Side-chain requirements for a minibinder against an HMA domain-containing protein

A helical surface that mixes nonpolar side chains with lysines poses a double chemical problem. A binder must cover the nonpolar groups closely enough to exclude water, while leaving the neighboring charges solvated or paired. The target here, an HMA domain-containing protein from the Parcubacteria group, presents such a surface.

The target sequence, possibly one domain of the protein, is: MFTPINIILDKKKENPNFRIFNIQKKCIECEKIIFQELGIDKVKVLNIKNNIITVSCQNKTILNEIQLRKKTILNKIKTNKGYNIKNIKTV

The starting design, a helical minibinder of 91 residues, is: NPPSLEEVWDKIVSLIFLLLGLIASSKKFSKEDKALKRELIRQLKKALKRYAKMKGISKKELKKKTIKFFKERMKNFPEDMVESILDEALQ

Structure prediction before any mutation:
């Protein structure tokens, strides 16, 4: 009997160690979308908590540009990955 | 429509994160966990083979690229786990 992978994965969703790696996956995916929008690869997505992504960069001008383009970035995250991110927090 | 190179790469990254989460979630695997791991490895083998063919690179080059990708992007990179997953999938 072959169990579909999505059914097995649904059972694992709430495991804390599984969630830790899933969050890292989502952070990497969000970094890629920000890179595609800005063309700048110095941005790190540090965490996703309560549907808010936390983003860092050494250059404050890049952080300002992220906030200026926030709605575009969040729409791309929703369109490309289906993640409903409410806001971007810059540090 | 056949998947793009980027879509195949995204699947490889996703499968590795799923395998990392599964391996880290329990010290003992149930029958179901073992079956899930086997299926995820099978899918990862297929995706790695497809990527290597589409990109025109060797399995050795693909392993190196993949390790570099995770090393550059993960906090507390679990190098031994990722290498073991790739070694199993690239046999």

All structures and outcomes come from structure prediction, and none has been measured in the laboratory. Each candidate is made from, and compared with, the best design so far, called the template. Mutations are always in the binder, and target residues are identified as such.

The first candidate has aspartate in place of Glu6, phenylalanine in place of Leu18 and aspartate in place of Leu20, all in the first helix. Glu6 forms a salt bridge with target Lys32, while the leucines lie against target Phe18 and Phe21, respectively. The combination is computed to be highly unfavorable, and no reliable binding arrangement emerges. A charge beside Phe21 is a plausible cause, although the mutations cannot be separated.

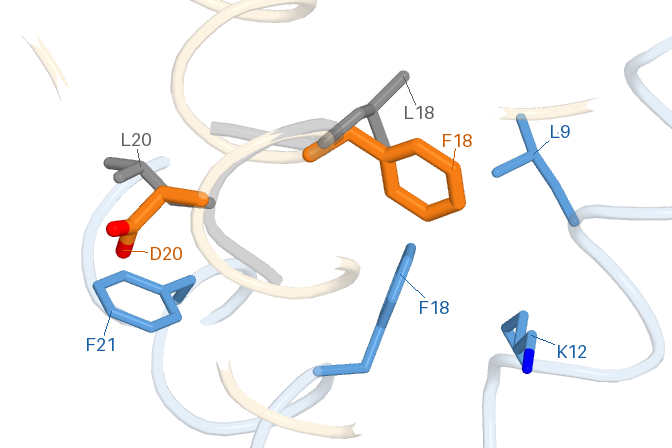
Phe18 and Asp20 of the binder, overlaid on the template's pose near target Leu9, Lys12, Phe18 and Phe21, with old side chains gray, new ones orange and target residues blue. Throughout, dashed lines are the polar contacts of just the one model drawn; some don't hold up in repeat predictions, and the text doesn't count them.

Next come valine in place of Leu20, which meets target Phe21, and, in the third helix, leucine in place of Phe69 and serine in place of Glu72. Phe69 rests on target Ile28, and Glu72 makes a backbone hydrogen bond to target Lys44. The result is computed to be unfavorable. Val20 still reaches Phe21, but the other two positions lose steady contact and the binder shifts, perhaps because the smaller side chains support it less well.

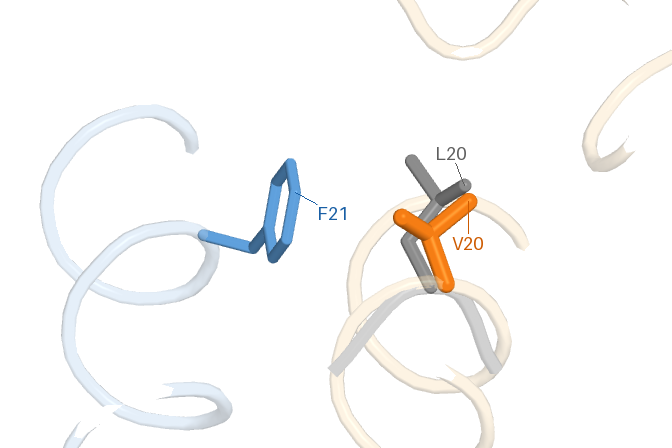
Valine in place of Leu20, beside target Phe21.

Another candidate carries tyrosine in place of Phe17, valine in place of Glu32 and serine in place of Asp33. Phe17 lies among target Phe21, Gln24, Lys25 and Ile28. In the second helix, Glu32 touches target Ile8 and pairs with target Lys11, while Asp33 pairs with target Lys12. These mutations are computed to be strongly unfavorable, leaving the binder's placement uncertain. Either the lost salt bridges or the burial of a hydroxyl group could be responsible.

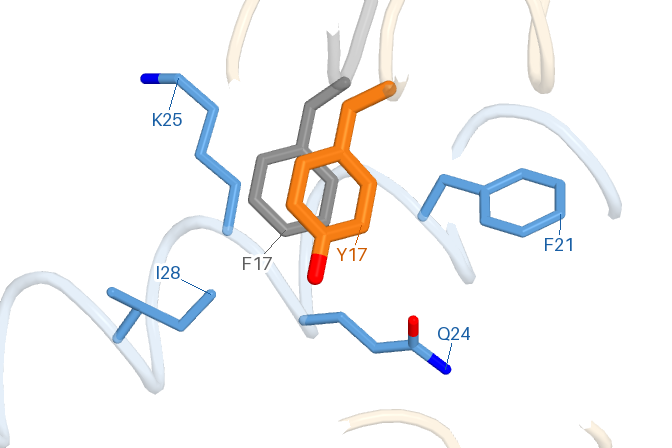
Tyrosine in place of Phe17, with target Phe21, Gln24, Lys25 and Ile28.

Phenylalanine in place of Leu20, the neighbor of target Phe21, is then tested alone. It is computed to be very unfavorable, with no dependable model of the complex. Both residues are nonpolar, so the size or rigid shape of the ring is the likely difficulty.

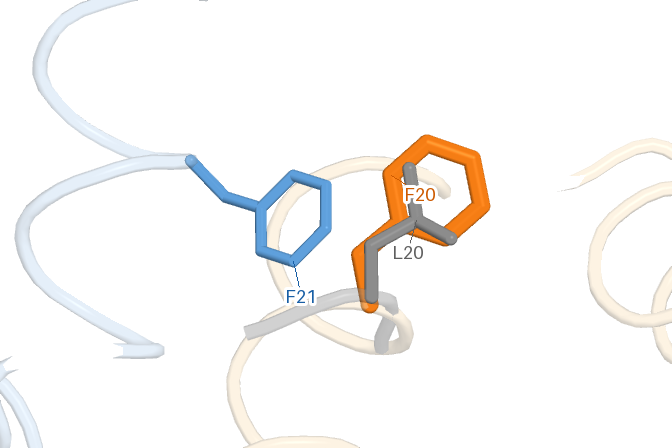
Phenylalanine in place of Leu20, next to target Phe21.

Aspartate in place of Glu6 returns, now with alanine in place of Ser25 and arginine in place of Lys68. Glu6 pairs with target Lys32, Ser25 touches target Asn15 and forms a backbone hydrogen bond to it, and Lys68 has no steady partner. This set is computed to be favorable and becomes the template. Asp6 keeps the salt bridge, Arg68 stays uninvolved, and Glu32 leaves target Ile8. Ala25 retains the Asn15 contacts and adds target Phe18. A methyl group may suit that ring better than a hydroxyl does, though its contribution is not isolated.

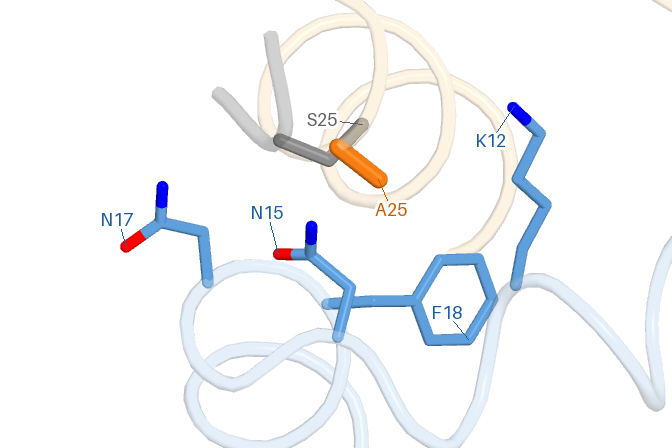
Alanine in place of Ser25, among target Lys12, Asn15, Asn17 and Phe18.

In this template Glu32 hydrogen-bonds to target Thr3. Aspartate in place of Glu32 is computed to be about neutral and is not retained. The shorter acid touches target Ile8 instead, apparently an even exchange.

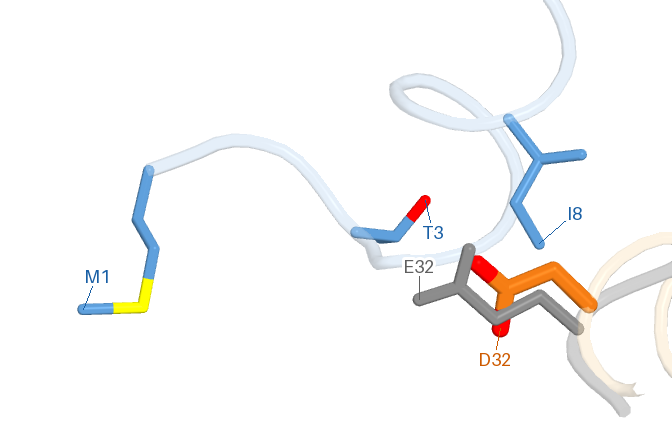
Aspartate in place of Glu32, near target Met1, Thr3 and Ile8.

Valine in place of Leu36 alters the second helix where it meets target Ile5, Ile8 and Leu9. The mutation is computed to be favorable and is carried forward. Val36 keeps the same partners, while binder Leu18, Ala25 and Glu32 gain contact with target Phe18, Lys12 and Ile8, respectively, and Ala25 loses its hydrogen bond to Asn15. The smaller side chain may let the surrounding surfaces settle closer together.

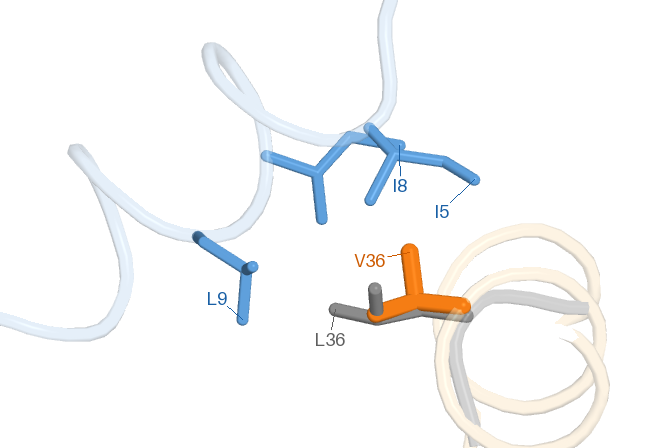
Valine in place of Leu36, against target Ile5, Ile8 and Leu9.

Histidine in place of Lys75 changes a loop residue with a backbone hydrogen bond to target Gln24. The effect is computed to be negligible, and the template stands. His75 only grazes target Gln24 and Leu46, suggesting that this hydrogen bond is dispensable.

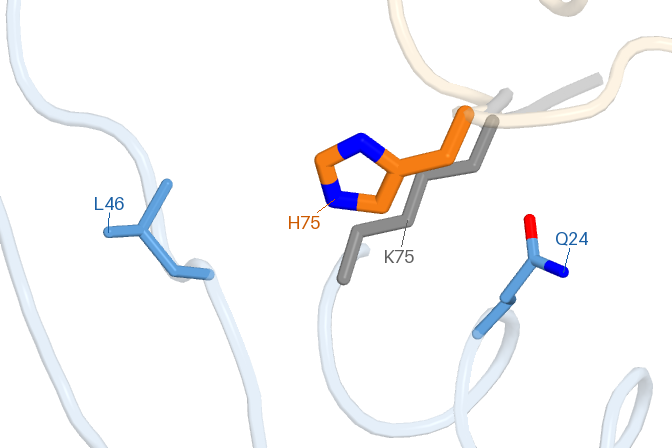
Histidine in place of Lys75, with target Gln24 and Leu46.

Aspartate in place of Ser26 affects the loop after the first helix, where the serine hydrogen-bonds to target Lys12. This exchange is computed to be unfavorable. Asp26 scarcely reaches the lysine, and Leu18 leaves target Phe18, although Ala25 regains its bond to Asn15. Opposite charges evidently do not guarantee a salt bridge, and the small hydroxyl may simply fit better.

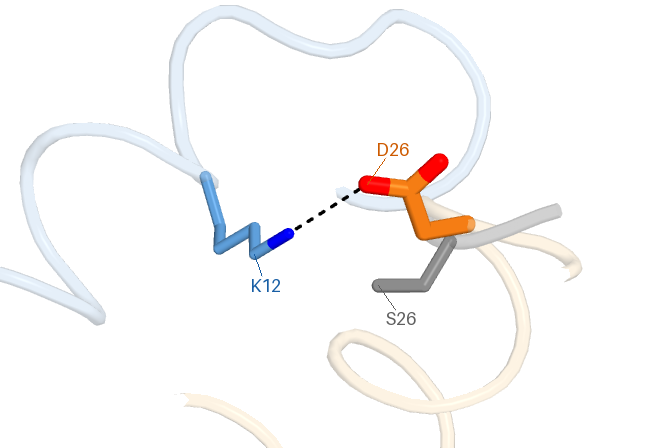
Aspartate in place of Ser26, near target Lys12.

The next candidate combines asparagine in place of Asp10, glycine in place of Ala25 and alanine in place of Arg73. Asp10 pairs with target Lys32, Ala25 contacts target Lys12, Asn15 and Phe18, and Arg73 lies on target Ile28. Together the mutations are computed to be severely unfavorable, and no trustworthy complex results. Each removes a charge or packing surface, and glycine can also loosen a helix, so the blame cannot be assigned.

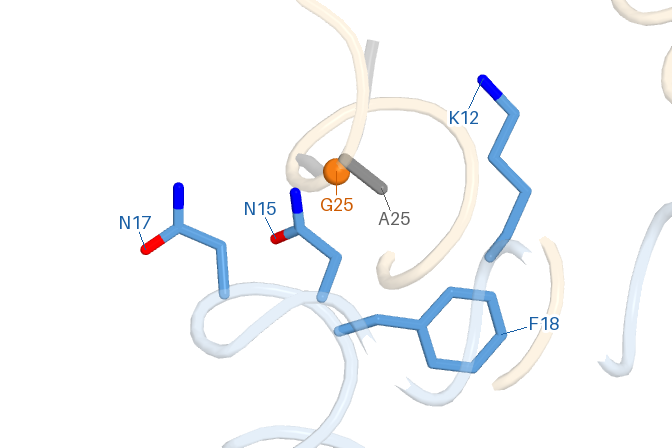
Glycine in place of Ala25, overlaid on the template's pose with target Lys12, Asn15, Asn17 and Phe18.

Phenylalanine in place of Asp33 is tried with tyrosine in place of Phe69 and asparagine in place of Lys75. The original residues engage target Lys12, Ile28 and Gln24, respectively. The outcome is computed to be unfavorable. Asn75 preserves the backbone hydrogen bond, but Phe33 finds no steady partner and Tyr69 only brushes Ile28. Binder Leu22 moves from target Lys12 to Leu9, Ser26 also releases Lys12, and Leu18 leaves Phe18. The disrupted network around Lys12 probably contributes.

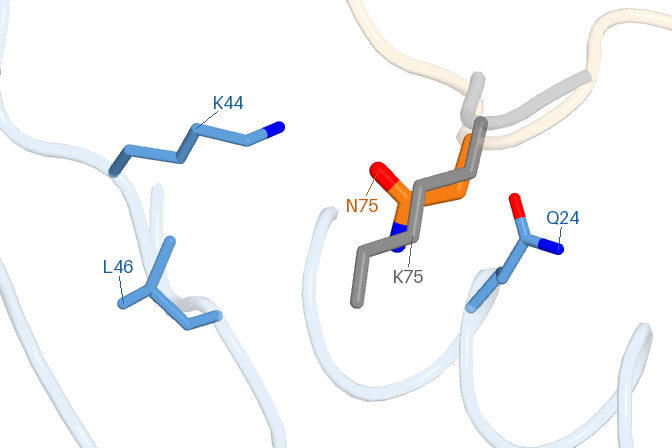
Asparagine in place of Lys75, with target Gln24, Lys44 and Leu46.

Lysine in place of Arg68 restores the starting residue at a position without steady target contact. The reversal is computed to be essentially neutral and is not adopted. Lys68 likewise has no partner, so arginine probably added little earlier. Leu18 loses target Phe18 here without evident cost, which makes that contact a weak explanation for other outcomes.

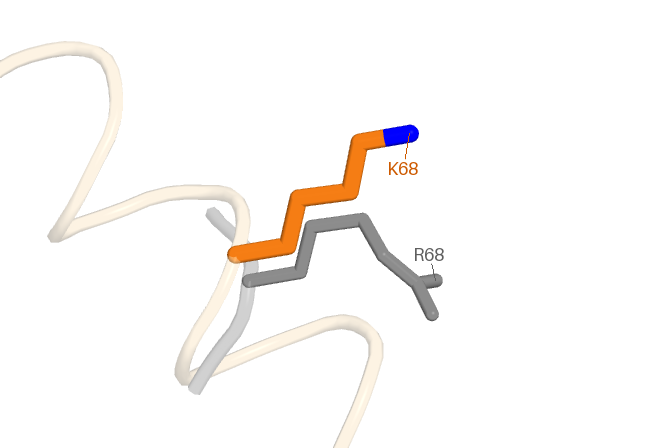
Lysine in place of Arg68, with no target residue close enough to draw.

Isoleucine in place of Glu39, which lies against target Ile5, is computed to make little difference, so the glutamate stays. Ile39 touches the same residue, and Leu18 again leaves Phe18. The methylene groups of glutamate may already supply all the packing needed here.

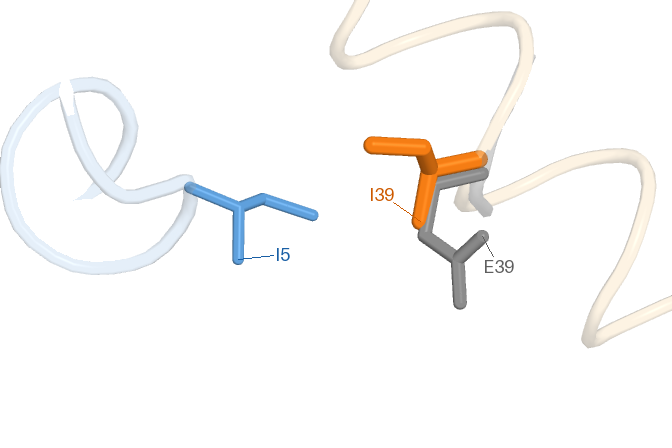
Isoleucine in place of Glu39, beside target Ile5.

Methionine in place of Phe17 puts a flexible chain where the ring meets target Phe21, Gln24, Lys25 and Ile28. This single mutation is computed to be highly unfavorable. Met17 fails to reach Ile28 but keeps the other partners, while Lys75 loses its bond to Gln24 and Leu18 leaves Phe18. The broad, rigid ring appears to fill this site in a way methionine cannot.

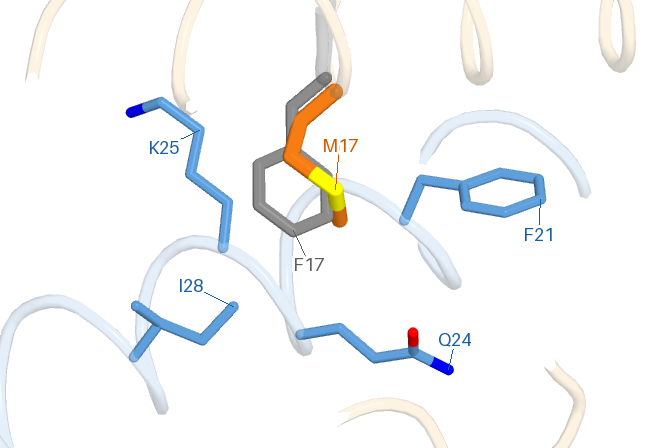
Methionine in place of Phe17, among target Phe21, Gln24, Lys25 and Ile28.

Tryptophan in place of Phe17 changes the same site, accompanied by aspartate in place of Ser26 and histidine in place of Glu32, whose original side chains contact target Lys12 and Ile8, respectively. The candidate is computed to be strongly unfavorable and cannot be placed reliably on the target. Asp26 is already costly alone, and the larger ring may add crowding, but its share is unknown.

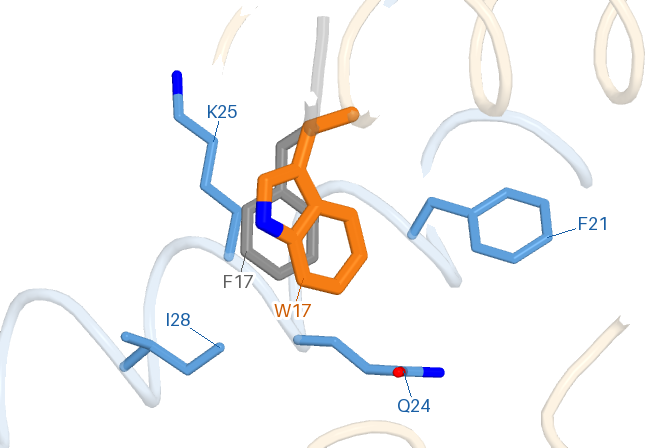
Tryptophan in place of Phe17, with target Phe21, Gln24, Lys25 and Ile28.

Leucine in place of Arg73 removes a charge from the third helix where it rests on target Ile28. Its effect is computed to be very unfavorable. Leu73 still touches Ile28, yet the salt bridge from Asp6 to target Lys32 and the bond from Lys75 to target Gln24 disappear. Local packing does not explain the loss, and arginine's reach or charge may help to orient the binder.

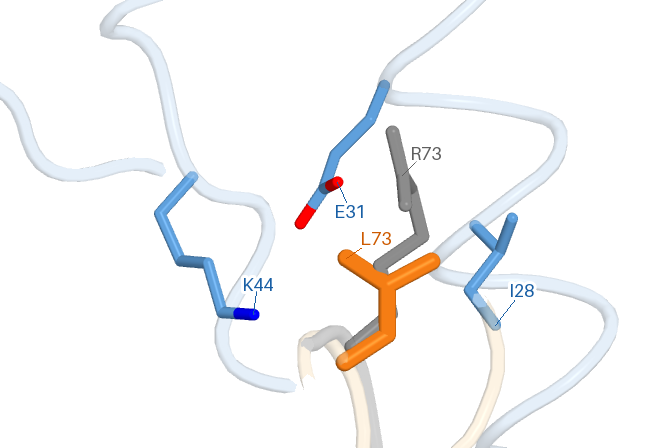
Leucine in place of Arg73, near target Ile28, Glu31 and Lys44.

A further candidate has arginine in place of Lys11, aspartate in place of Ser14 and leucine in place of Phe70. Ser14 only just reaches target Lys25, and the other two have no steady target contact. The combination is computed to be favorable and becomes the template. Asp14 forms a salt bridge with Lys25, and Arg73 gains one with target Glu31. Arg11 remains without a partner, Leu70 grazes target Ile28, and Leu18 leaves Phe18. The new charge pairs are the likeliest explanation, although no mutation is tested alone.

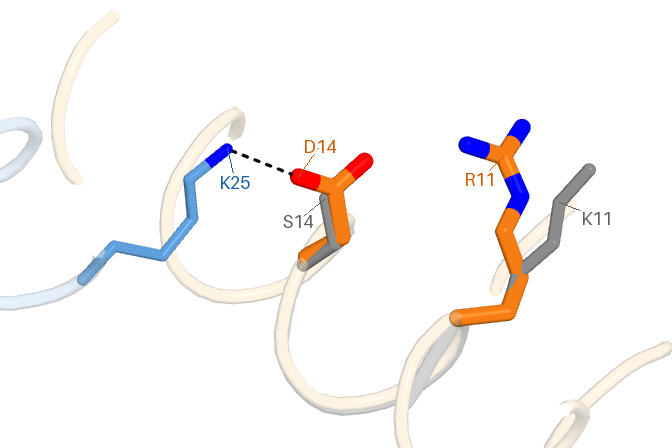
Aspartate in place of Ser14 and arginine in place of Lys11, with target Lys25.

This candidate is the best design overall, carrying Asp6, Arg11, Asp14, Ala25, Val36, Arg68 and Leu70. Its interface is predicted with confidence, and it is computed to be far more favorable than the starting design.

Its sequence is: NPPSLDEVWDRIVDLIFLLLGLIAASKKFSKEDKAVKRELIRQLKKALKRYAKMKGISKKELKKKTIRFLKERMKNFPEDMVESILDEALQ

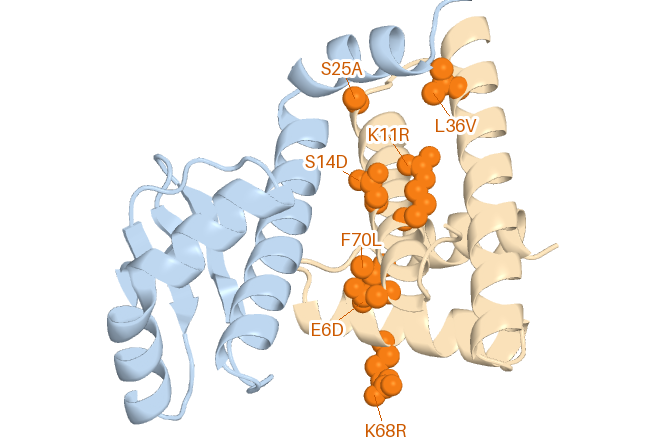
The final complex, with the target pale blue, the binder pale orange and side chains that differ from the start as orange spheres.

The predictions favor closely fitted nonpolar side chains at two regions of this target. Around target Phe21 and Ile28, they favor phenylalanine at binder position 17 and leucine at 20, with Phe69 in support. Against target Ile5, Ile8 and Leu9, they prefer a compact valine at 36. Between these regions, alanine at 25 lies against target Phe18.

Around this packing, the favored designs pair the target's charges. Acids at binder positions 6 and 10 meet target Lys32, Asp14 meets Lys25, Asp33 and Ser26 meet Lys12, and Arg73 both covers Ile28 and pairs with Glu31. Positions 32, 39, 68 and 75 tolerate the single substitutions tried. The clearest choices to avoid are methionine at 17, phenylalanine at 20, aspartate at 26 and leucine at 73, while larger rings at 17 remain suspect from combinations only. In these models, a hydrophobic or oppositely charged side chain is useful only if its shape and reach also suit the position.